The starting design is an 82-residue helical minibinder that lies against its target, a bacterial HIT domain-containing protein, mainly through its first helix.

Starting binder: GITKEERELIEDLSEVIEEYFYIGKAKTVKEAIRLVLKNEPEVLKKAEEVYKKKFGKPPSLEDLVDFGLALVREYSPIFRNQ

Target: MTTIFGKIIKRELPADIVYEDDHIIAIKDIAPLAPVHILIMPKKEIKNIQSVKPEDLPLLQEIFAVAQKLAEEHDVEESYRLLTNNGTEAGQTIFHLHFHLIGGERLGPMA

Co-folded model of the target and the binder:
């Protein structure tokens, strides 16, 4: 089943794209939890972090660099949360690997 | 825990619920599940199979809506209060 992120990557659904290169795309979350809430993901279909294979680890390096760049661009470099949910019980609802960059206000407890 | 088939059903429901929220087709989890079961024959079939295996009887549509809602609320913290 194609995810909404897969459809956004193929331009079948609209999104507010704030970064894109050959391997990585980042979009604003449509239901933000904080003033800055950006979703950063590989274009490659990887289900979640536990599904990452050794040959795909360089994508994680790229994602973390993009997170730093976007944090600076959105003035949250001093304080943000970067997280990914693995599995339904951890809060994953879209099964295309993505990281949440959240900041711009004091954040609540982790869990 | 849940069975593999229940996990797959929860994942399928989650994907379509998220899509329906994204495109504005549904406003609540229950509404989204009802629409999914009416509009997505493959999800409906899987839900019927999982229900029948678990309860030993054929479900009504309302049985499936209640079942799907219970599954996503129990196992997905994002949907627990929606």
């Amino acid at each position: 089943m194609t995810t909404i992120f897969g459809k956004i990557i193929k331009r079948e659904l609209p999104a507010d794209i704030v970064y894109e290169d050959d391997h990585i795309i980042a979009i604003k979350d449509i239901a933000p939890l904080a003033p800055v809430h950006i979703l950063i993901m590989p274009k490659k279909e990887i289900k979640n972090i536990q599904s990452v294979k050794p040959e795909d680890l360089p994508l994680l390096q790229e994602i973390f660099a993009v997170a730093q760049k976007l944090a600076e661009e959105h003035d949250v470099e001093e304080s943000y949360r970067l997280l990914t949910n693995n599995g339904t019980e951890a809060g994953q609802t879209i099964f295309h690997l993505h990281f949440h960059l959240i900041g711009g206000e004091r954040l609540g407890p982790m869990a | 825990g849940i069975t593999k088939e229940e996990r797959e059903l929860i994942e399928d429901l989650s994907e379509v619920i998220e899509e329906y929220f994204y495109i504005g087709k549904a406003k609540t989890v229950k509404e989204a599940i009802r629409l999914v079961l009416k509009n997505e024959p493959e999800v409906l079939k899987k839900a019927e199979e999982v229900y029948k295996k678990k309860f030993g009887k054929p479900p009504s549509l309302e049985d499936l809506v209640d079942f799907g809602l219970a599954l996503v609320r129990e196992y997905s913290p994002i949907f627990r209060n929606q």

Nothing here was measured experimentally; the structures and binding effects are all computational predictions.

Along helix 1, binder residues I10, E11, S14, E15 and E18 face the target stretch from T88 to F95, while D12, V16, E19 and Y22 meet the target's N-terminal region. Binder Y75, in helix 4, and P77, I78 and F79, in the following loop, form a second patch against target E89, G91 and T93. Each mutant carries one swap in the binder and is compared with the reference, the best design up to that point.

Y22M replaces a helix 1 tyrosine that rests on target I4, I8, L13 and I30 and hydrogen bonds to the backbone of target P14. This swap is predicted to disfavor binding strongly. The mutant cannot be placed reliably on the target, which suggests that a flexible hydrophobic chain is a poor substitute for the ring and its hydroxyl.

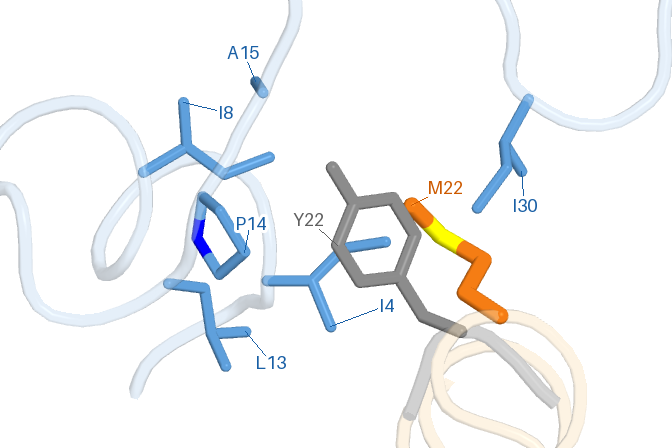
Y22M overlaid on the reference pose, with the old side chain in gray, the new one in orange, and target residues including I4, I8, L13 and I30 in blue. In every panel, a dashed line is a polar contact in that particular model; the discussion ignores those that don't recur across predictions.

E18L removes a helix 1 glutamate that touches target T93 and I94 and hydrogen bonds to T93. As long as it is included, the binder is expected to underperform the reference. Leucine keeps only the T93 contact. Binder S14 trades its packing on T93 for a backbone hydrogen bond, and binder Y22 and I78 lose target I4 and G91, respectively, so the helix may sit less well.

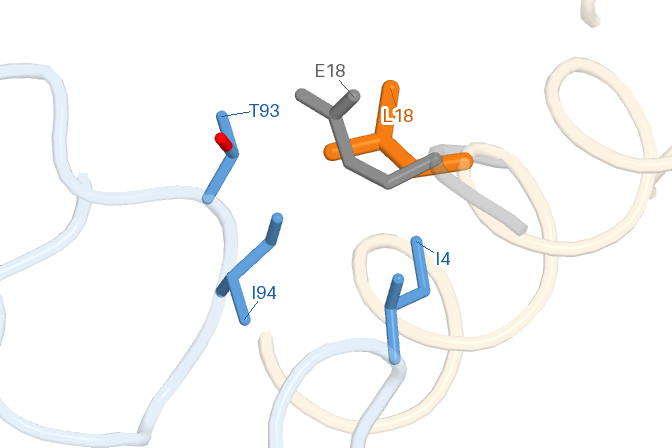
E18L beside target I4, T93 and I94.

I78A shortens a loop residue lying against target G91 and T93. For this mutant, predicted binding is higher, and it becomes the reference. Alanine only grazes the same residues. Contacts alone do not explain the gain, although the branched isoleucine may have crowded the target loop.

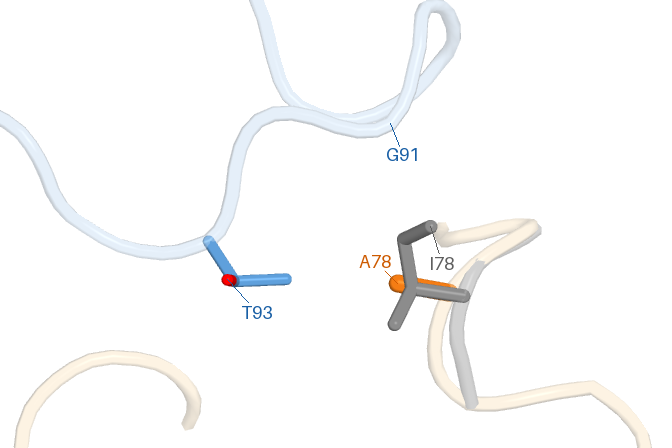
I78A beside target G91 and T93.

V43F enlarges a helix 3 residue that has no consistent contact with the target. With this swap, the modelled complex seems about as tightly bound, and valine is retained. The ring reaches target M1, but a contact at the chain's end may be too mobile to add much.

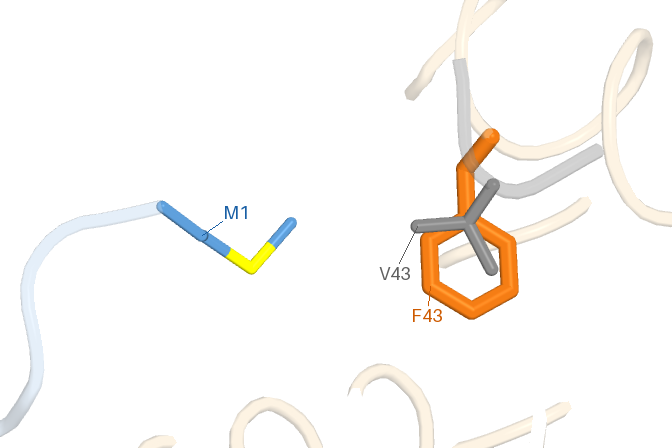
V43F beside target M1.

F79Y adds a hydroxyl to the loop ring that rests on target T93. The swap is predicted to favor binding and joins I78A in the reference. Tyrosine keeps the T93 contact, while binder E18 loses its hydrogen bond to that residue. A more polar ring may suit this site, but no new contact accounts for the improvement.

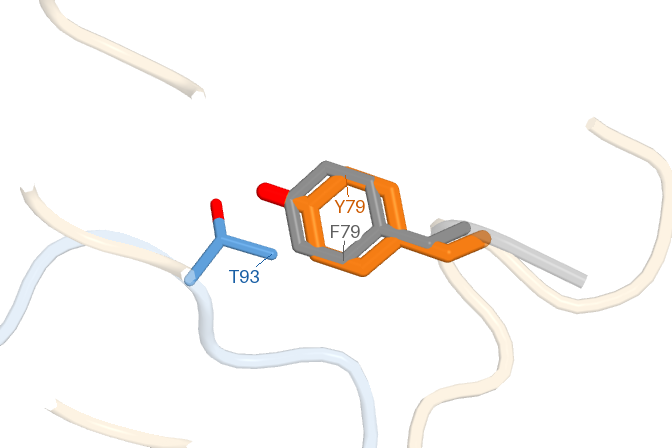
F79Y beside target T93.

Y75F takes the hydroxyl from a helix 4 tyrosine that only brushes target T88 and E89 in the current reference. A binder carrying it is expected to track the reference closely, and the swap is not kept. Phenylalanine settles against E89, and the hydroxyl appears to contribute little.

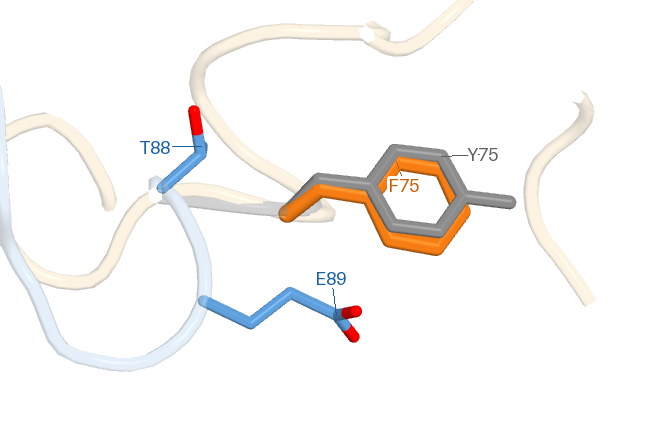
Y75F beside target T88 and E89.

Y22L puts a branched aliphatic chain in place of the ring that spans target I4, I8, L13 and I30. For Y22L, computed binding is much lower, and no dependable binding arrangement emerges. As with methionine, hydrophobicity seems insufficient without the flat ring or its hydrogen bond to target P14.

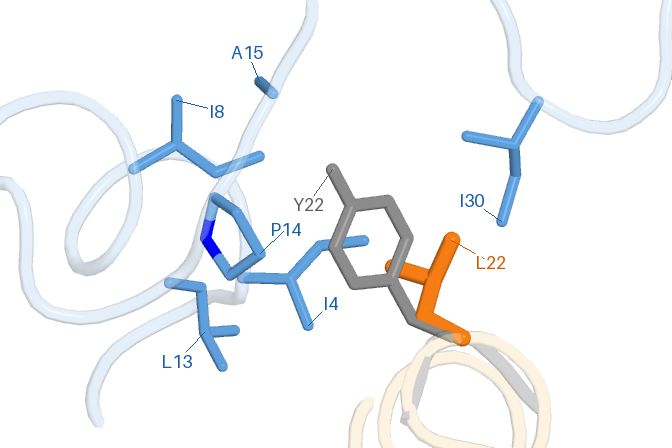
Y22L overlaid on the reference pose near target I4, I8, L13, P14 and I30.

I23V trims a helix 1 residue in marginal contact with target L13. With I23V, the predicted complex seems just as tightly bound, so the reference stands. Valine also skims L13, and the missing methyl group probably did little.

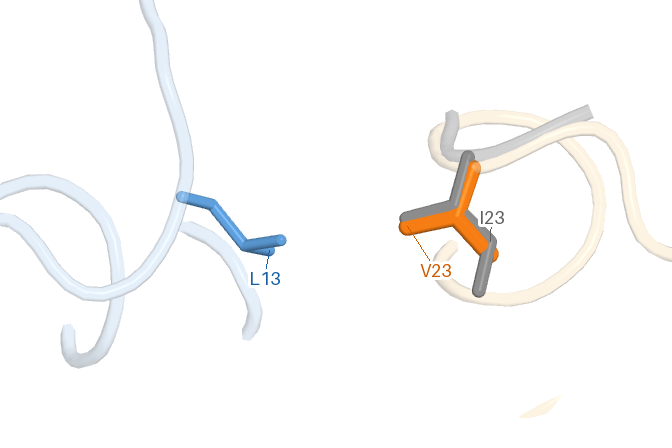
I23V beside target L13.

E11L replaces a helix 1 glutamate that forms a salt bridge with target K47 and leans on target F95. This swap is predicted to weigh heavily against binding. Leucine keeps F95 but cannot pair with the lysine, and binder E15 loses target I94. New hydrogen bonds, from binder E18 to target T93 and between the backbones of binder Y75 and target E89, apparently do not make up for the lost charge pair.

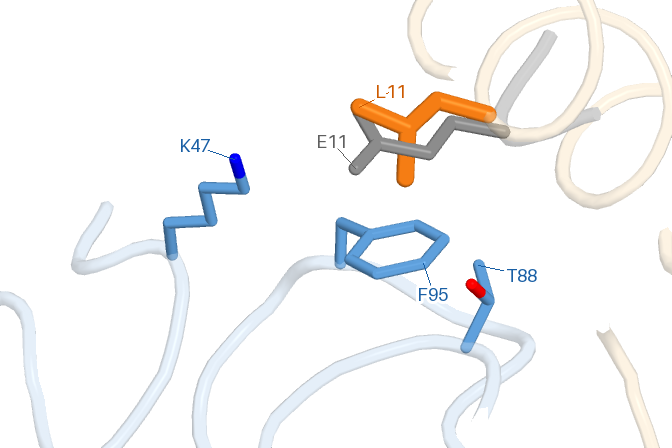
E11L beside target K47, T88 and F95.

S14N enlarges a small helix 1 residue that sits against target T93. As long as S14N is present, the binder is expected to fall far short of the reference. Asparagine still touches T93 and binder E18 regains its hydrogen bond there, but binder E15 and P77 lose target I94 and G91, respectively. The larger amide may keep the target loop from seating closely.

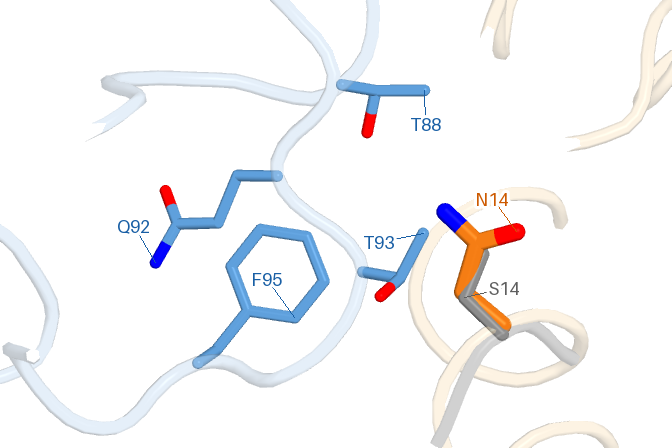
S14N beside target T88, Q92, T93 and F95.

E15S shortens a helix 1 glutamate that contacts target T3, I94 and F95 and hydrogen bonds to the F95 backbone. For E15S, predicted binding is steady, and the reference is unchanged. Serine makes only glancing contact with target M1, T93 and F95, while binder S14 gains a hydrogen bond to the T93 backbone. That bond may offset the losses, or glutamate's contacts may be worth little.

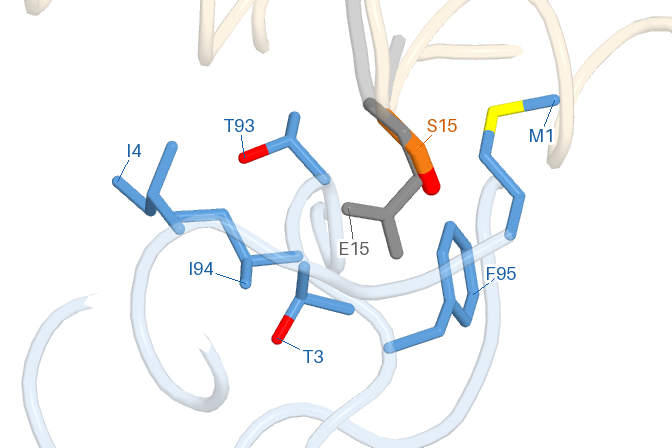
E15S beside target M1, T3, T93, I94 and F95.

E15N exchanges the same glutamate, with its reach across target T3, I94 and F95, for a shorter, neutral amide. With E15N, the modelled complex seems more tightly bound, and the swap is carried forward with I78A and F79Y. Asparagine keeps both the packing and the backbone hydrogen bond at F95. Binder S14 also bonds to the target T93 backbone, and binder I23 closes on target L13. Asparagine may succeed by allowing both backbone bonds, whereas glutamate and serine each support only one.

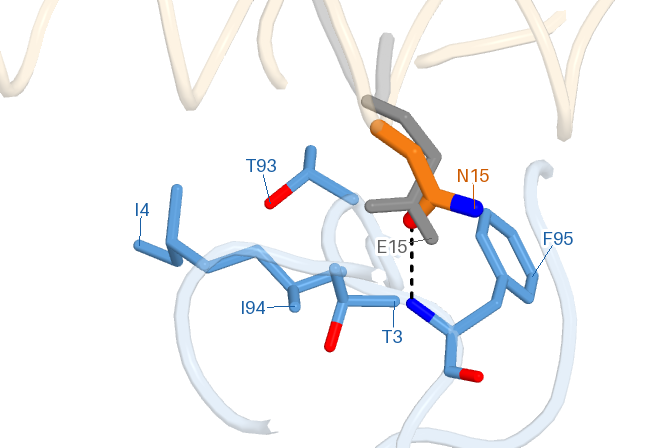
E15N beside target T3, I4, T93, I94 and F95.

Y22E introduces a negative charge where tyrosine covers target I4, I8, L13 and I30. The swap strongly disfavors predicted binding and leaves the binder's position uncertain. A carboxylate is costly to remove from water, and this hydrophobic patch probably offers little in return.

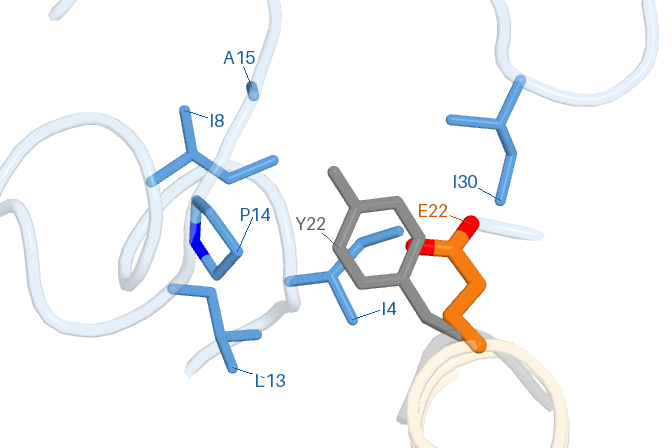
Y22E overlaid on the reference pose near target I4, I8, L13, P14 and I30.

V43I adds a methyl group to the helix 3 valine, which touches target M1 in the current reference. With this swap included, the binder is expected to stay level with the reference, and valine remains. Isoleucine makes the same contact. Together with V43F, this suggests that the position accepts extra bulk without benefiting from it.

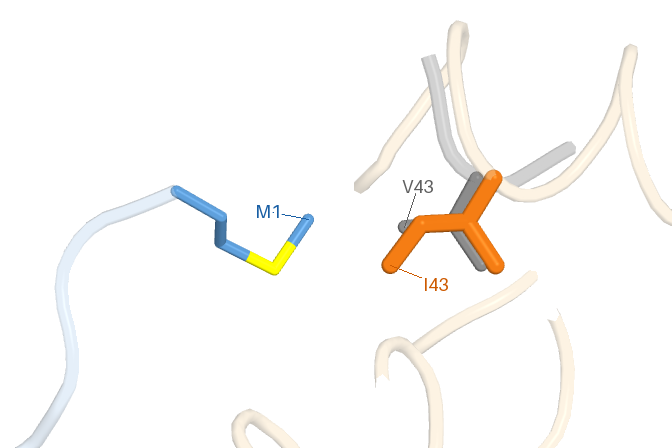
V43I beside target M1.

E11I places a branched hydrophobic residue where glutamate pairs with target K47 and touches target F95. For E11I, computed binding is lower. The F95 contact survives and the salt bridge does not. The penalty is smaller than with leucine, but both mutants point to the value of the negative charge.

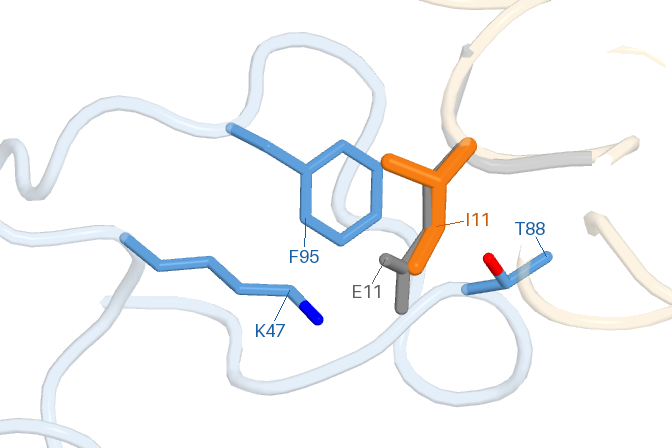
E11I beside target K47, T88 and F95.

Y79S replaces the loop tyrosine on target T93 with a small side chain that also bears a hydroxyl. With Y79S, the predicted complex seems far more loosely bound. Serine makes no lasting target contact, although binder E11 gains packing on target K47 and binder Y75 gains a backbone hydrogen bond with target T88. The ring is probably needed to span the distance to T93.

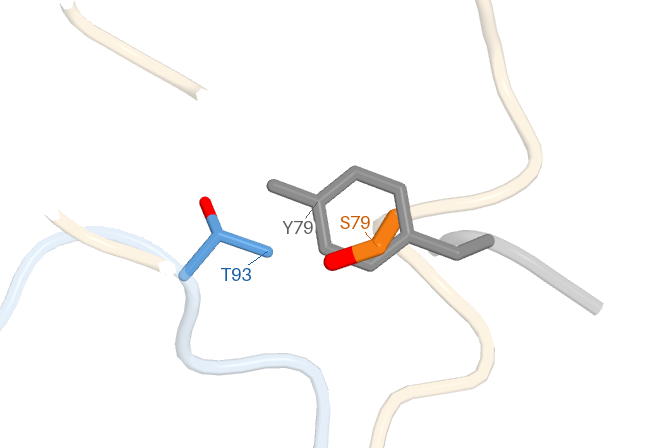
Y79S beside target T93.

E19W substitutes a large aromatic group for a helix 1 glutamate that lies against target I4 and K7 and forms a salt bridge with K7. This swap is predicted to disfavor binding. Tryptophan touches both residues, but the salt bridge disappears and binder I23 loses target L13. Charge pairing seems more useful here than added surface.

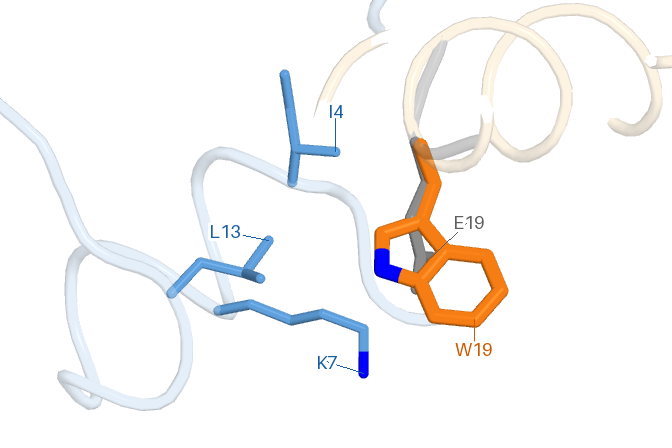
E19W beside target I4, K7 and L13.

Y22R brings a long, positively charged chain to the site where tyrosine meets target I4, I8, L13, I30 and the P14 backbone. As long as it is included, the binder is expected to trail the reference by a wide margin. No well-defined complex is obtained. Arginine has a flat end group and can donate hydrogen bonds, but its charge probably suits these aliphatic neighbors poorly.

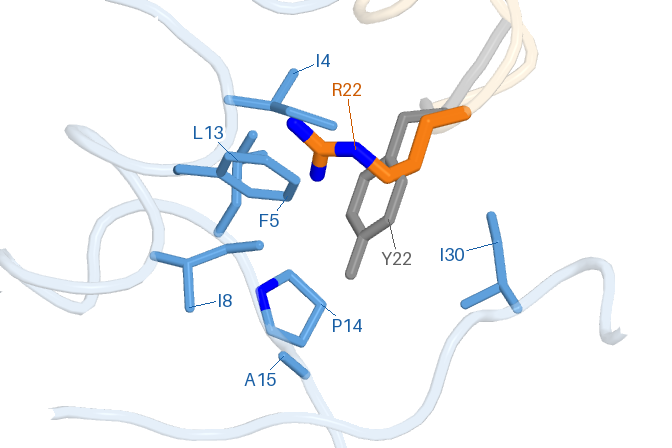
Y22R overlaid on the reference pose near target I4, F5, I8, L13, P14 and I30.

E18N shortens and neutralizes a glutamate that now rests on target T93 and I94 without a hydrogen bond. For E18N, predicted binding is lower. Asparagine keeps I94 and bonds to the T93 backbone, but no longer packs against T93. Leucine and asparagine each pack on just one of the pair, so glutamate's reach or charge may matter more than a hydrogen bond.

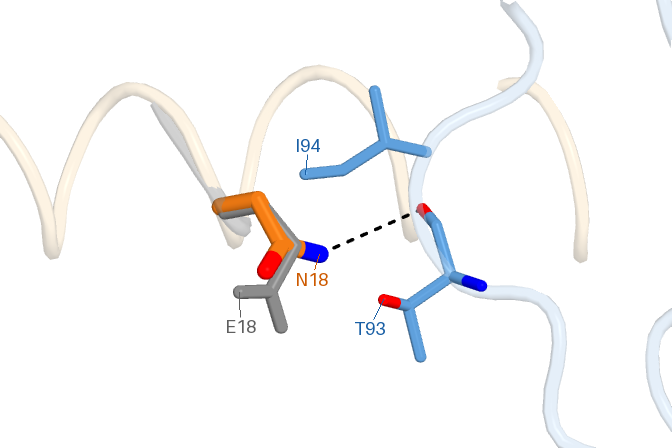
E18N beside target T93 and I94.

The best design is I78A+F79Y+E15N, which has a confidently modelled interface and is predicted to bind far better than the start.

Final binder: GITKEERELIEDLSNVIEEYFYIGKAKTVKEAIRLVLKNEPEVLKKAEEVYKKKFGKPPSLEDLVDFGLALVREYSPAYRNQ

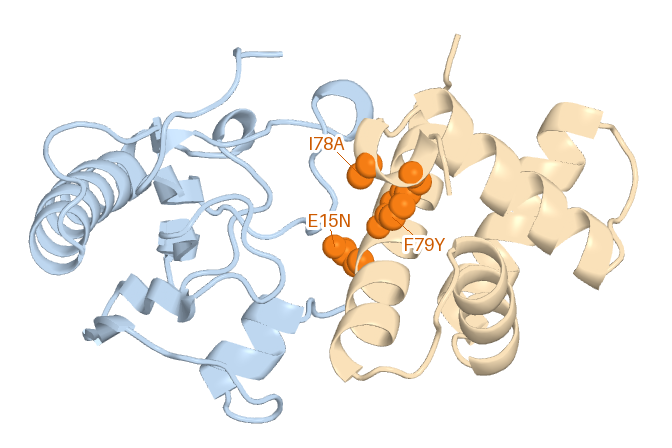
The final complex, with the target in pale blue, the binder in pale orange, and the side chains of I78A+F79Y+E15N as orange spheres.

Against this target, the predictions favor a binder anchored by Y22, with its ring on target I4, I8, L13 and I30 and a hydrogen bond to the target P14 backbone. Every aliphatic or charged replacement tried carries a large penalty, although none separates the role of the ring from that of the hydroxyl. The predictions also favor glutamates at binder positions 11 and 19, opposite target K47 and K7, over hydrophobic residues that keep the packing but give up the salt bridges.

Along the target loop from G91 to F95, side-chain size appears important. The preferred binder has a small serine at 14 and an asparagine at 15, both bonded to the target backbone, and a glutamate at 18 spanning target T93 and I94. Its own loop does best with alanine at 78 and an aromatic ring, preferably tyrosine, at 79. The swaps to avoid here are those that add bulk at 14 or 78, shorten or neutralize 18, or remove the ring at 79. Binder positions 23, 43 and 75 tolerate the hydrophobic swaps tried, with no predicted gain.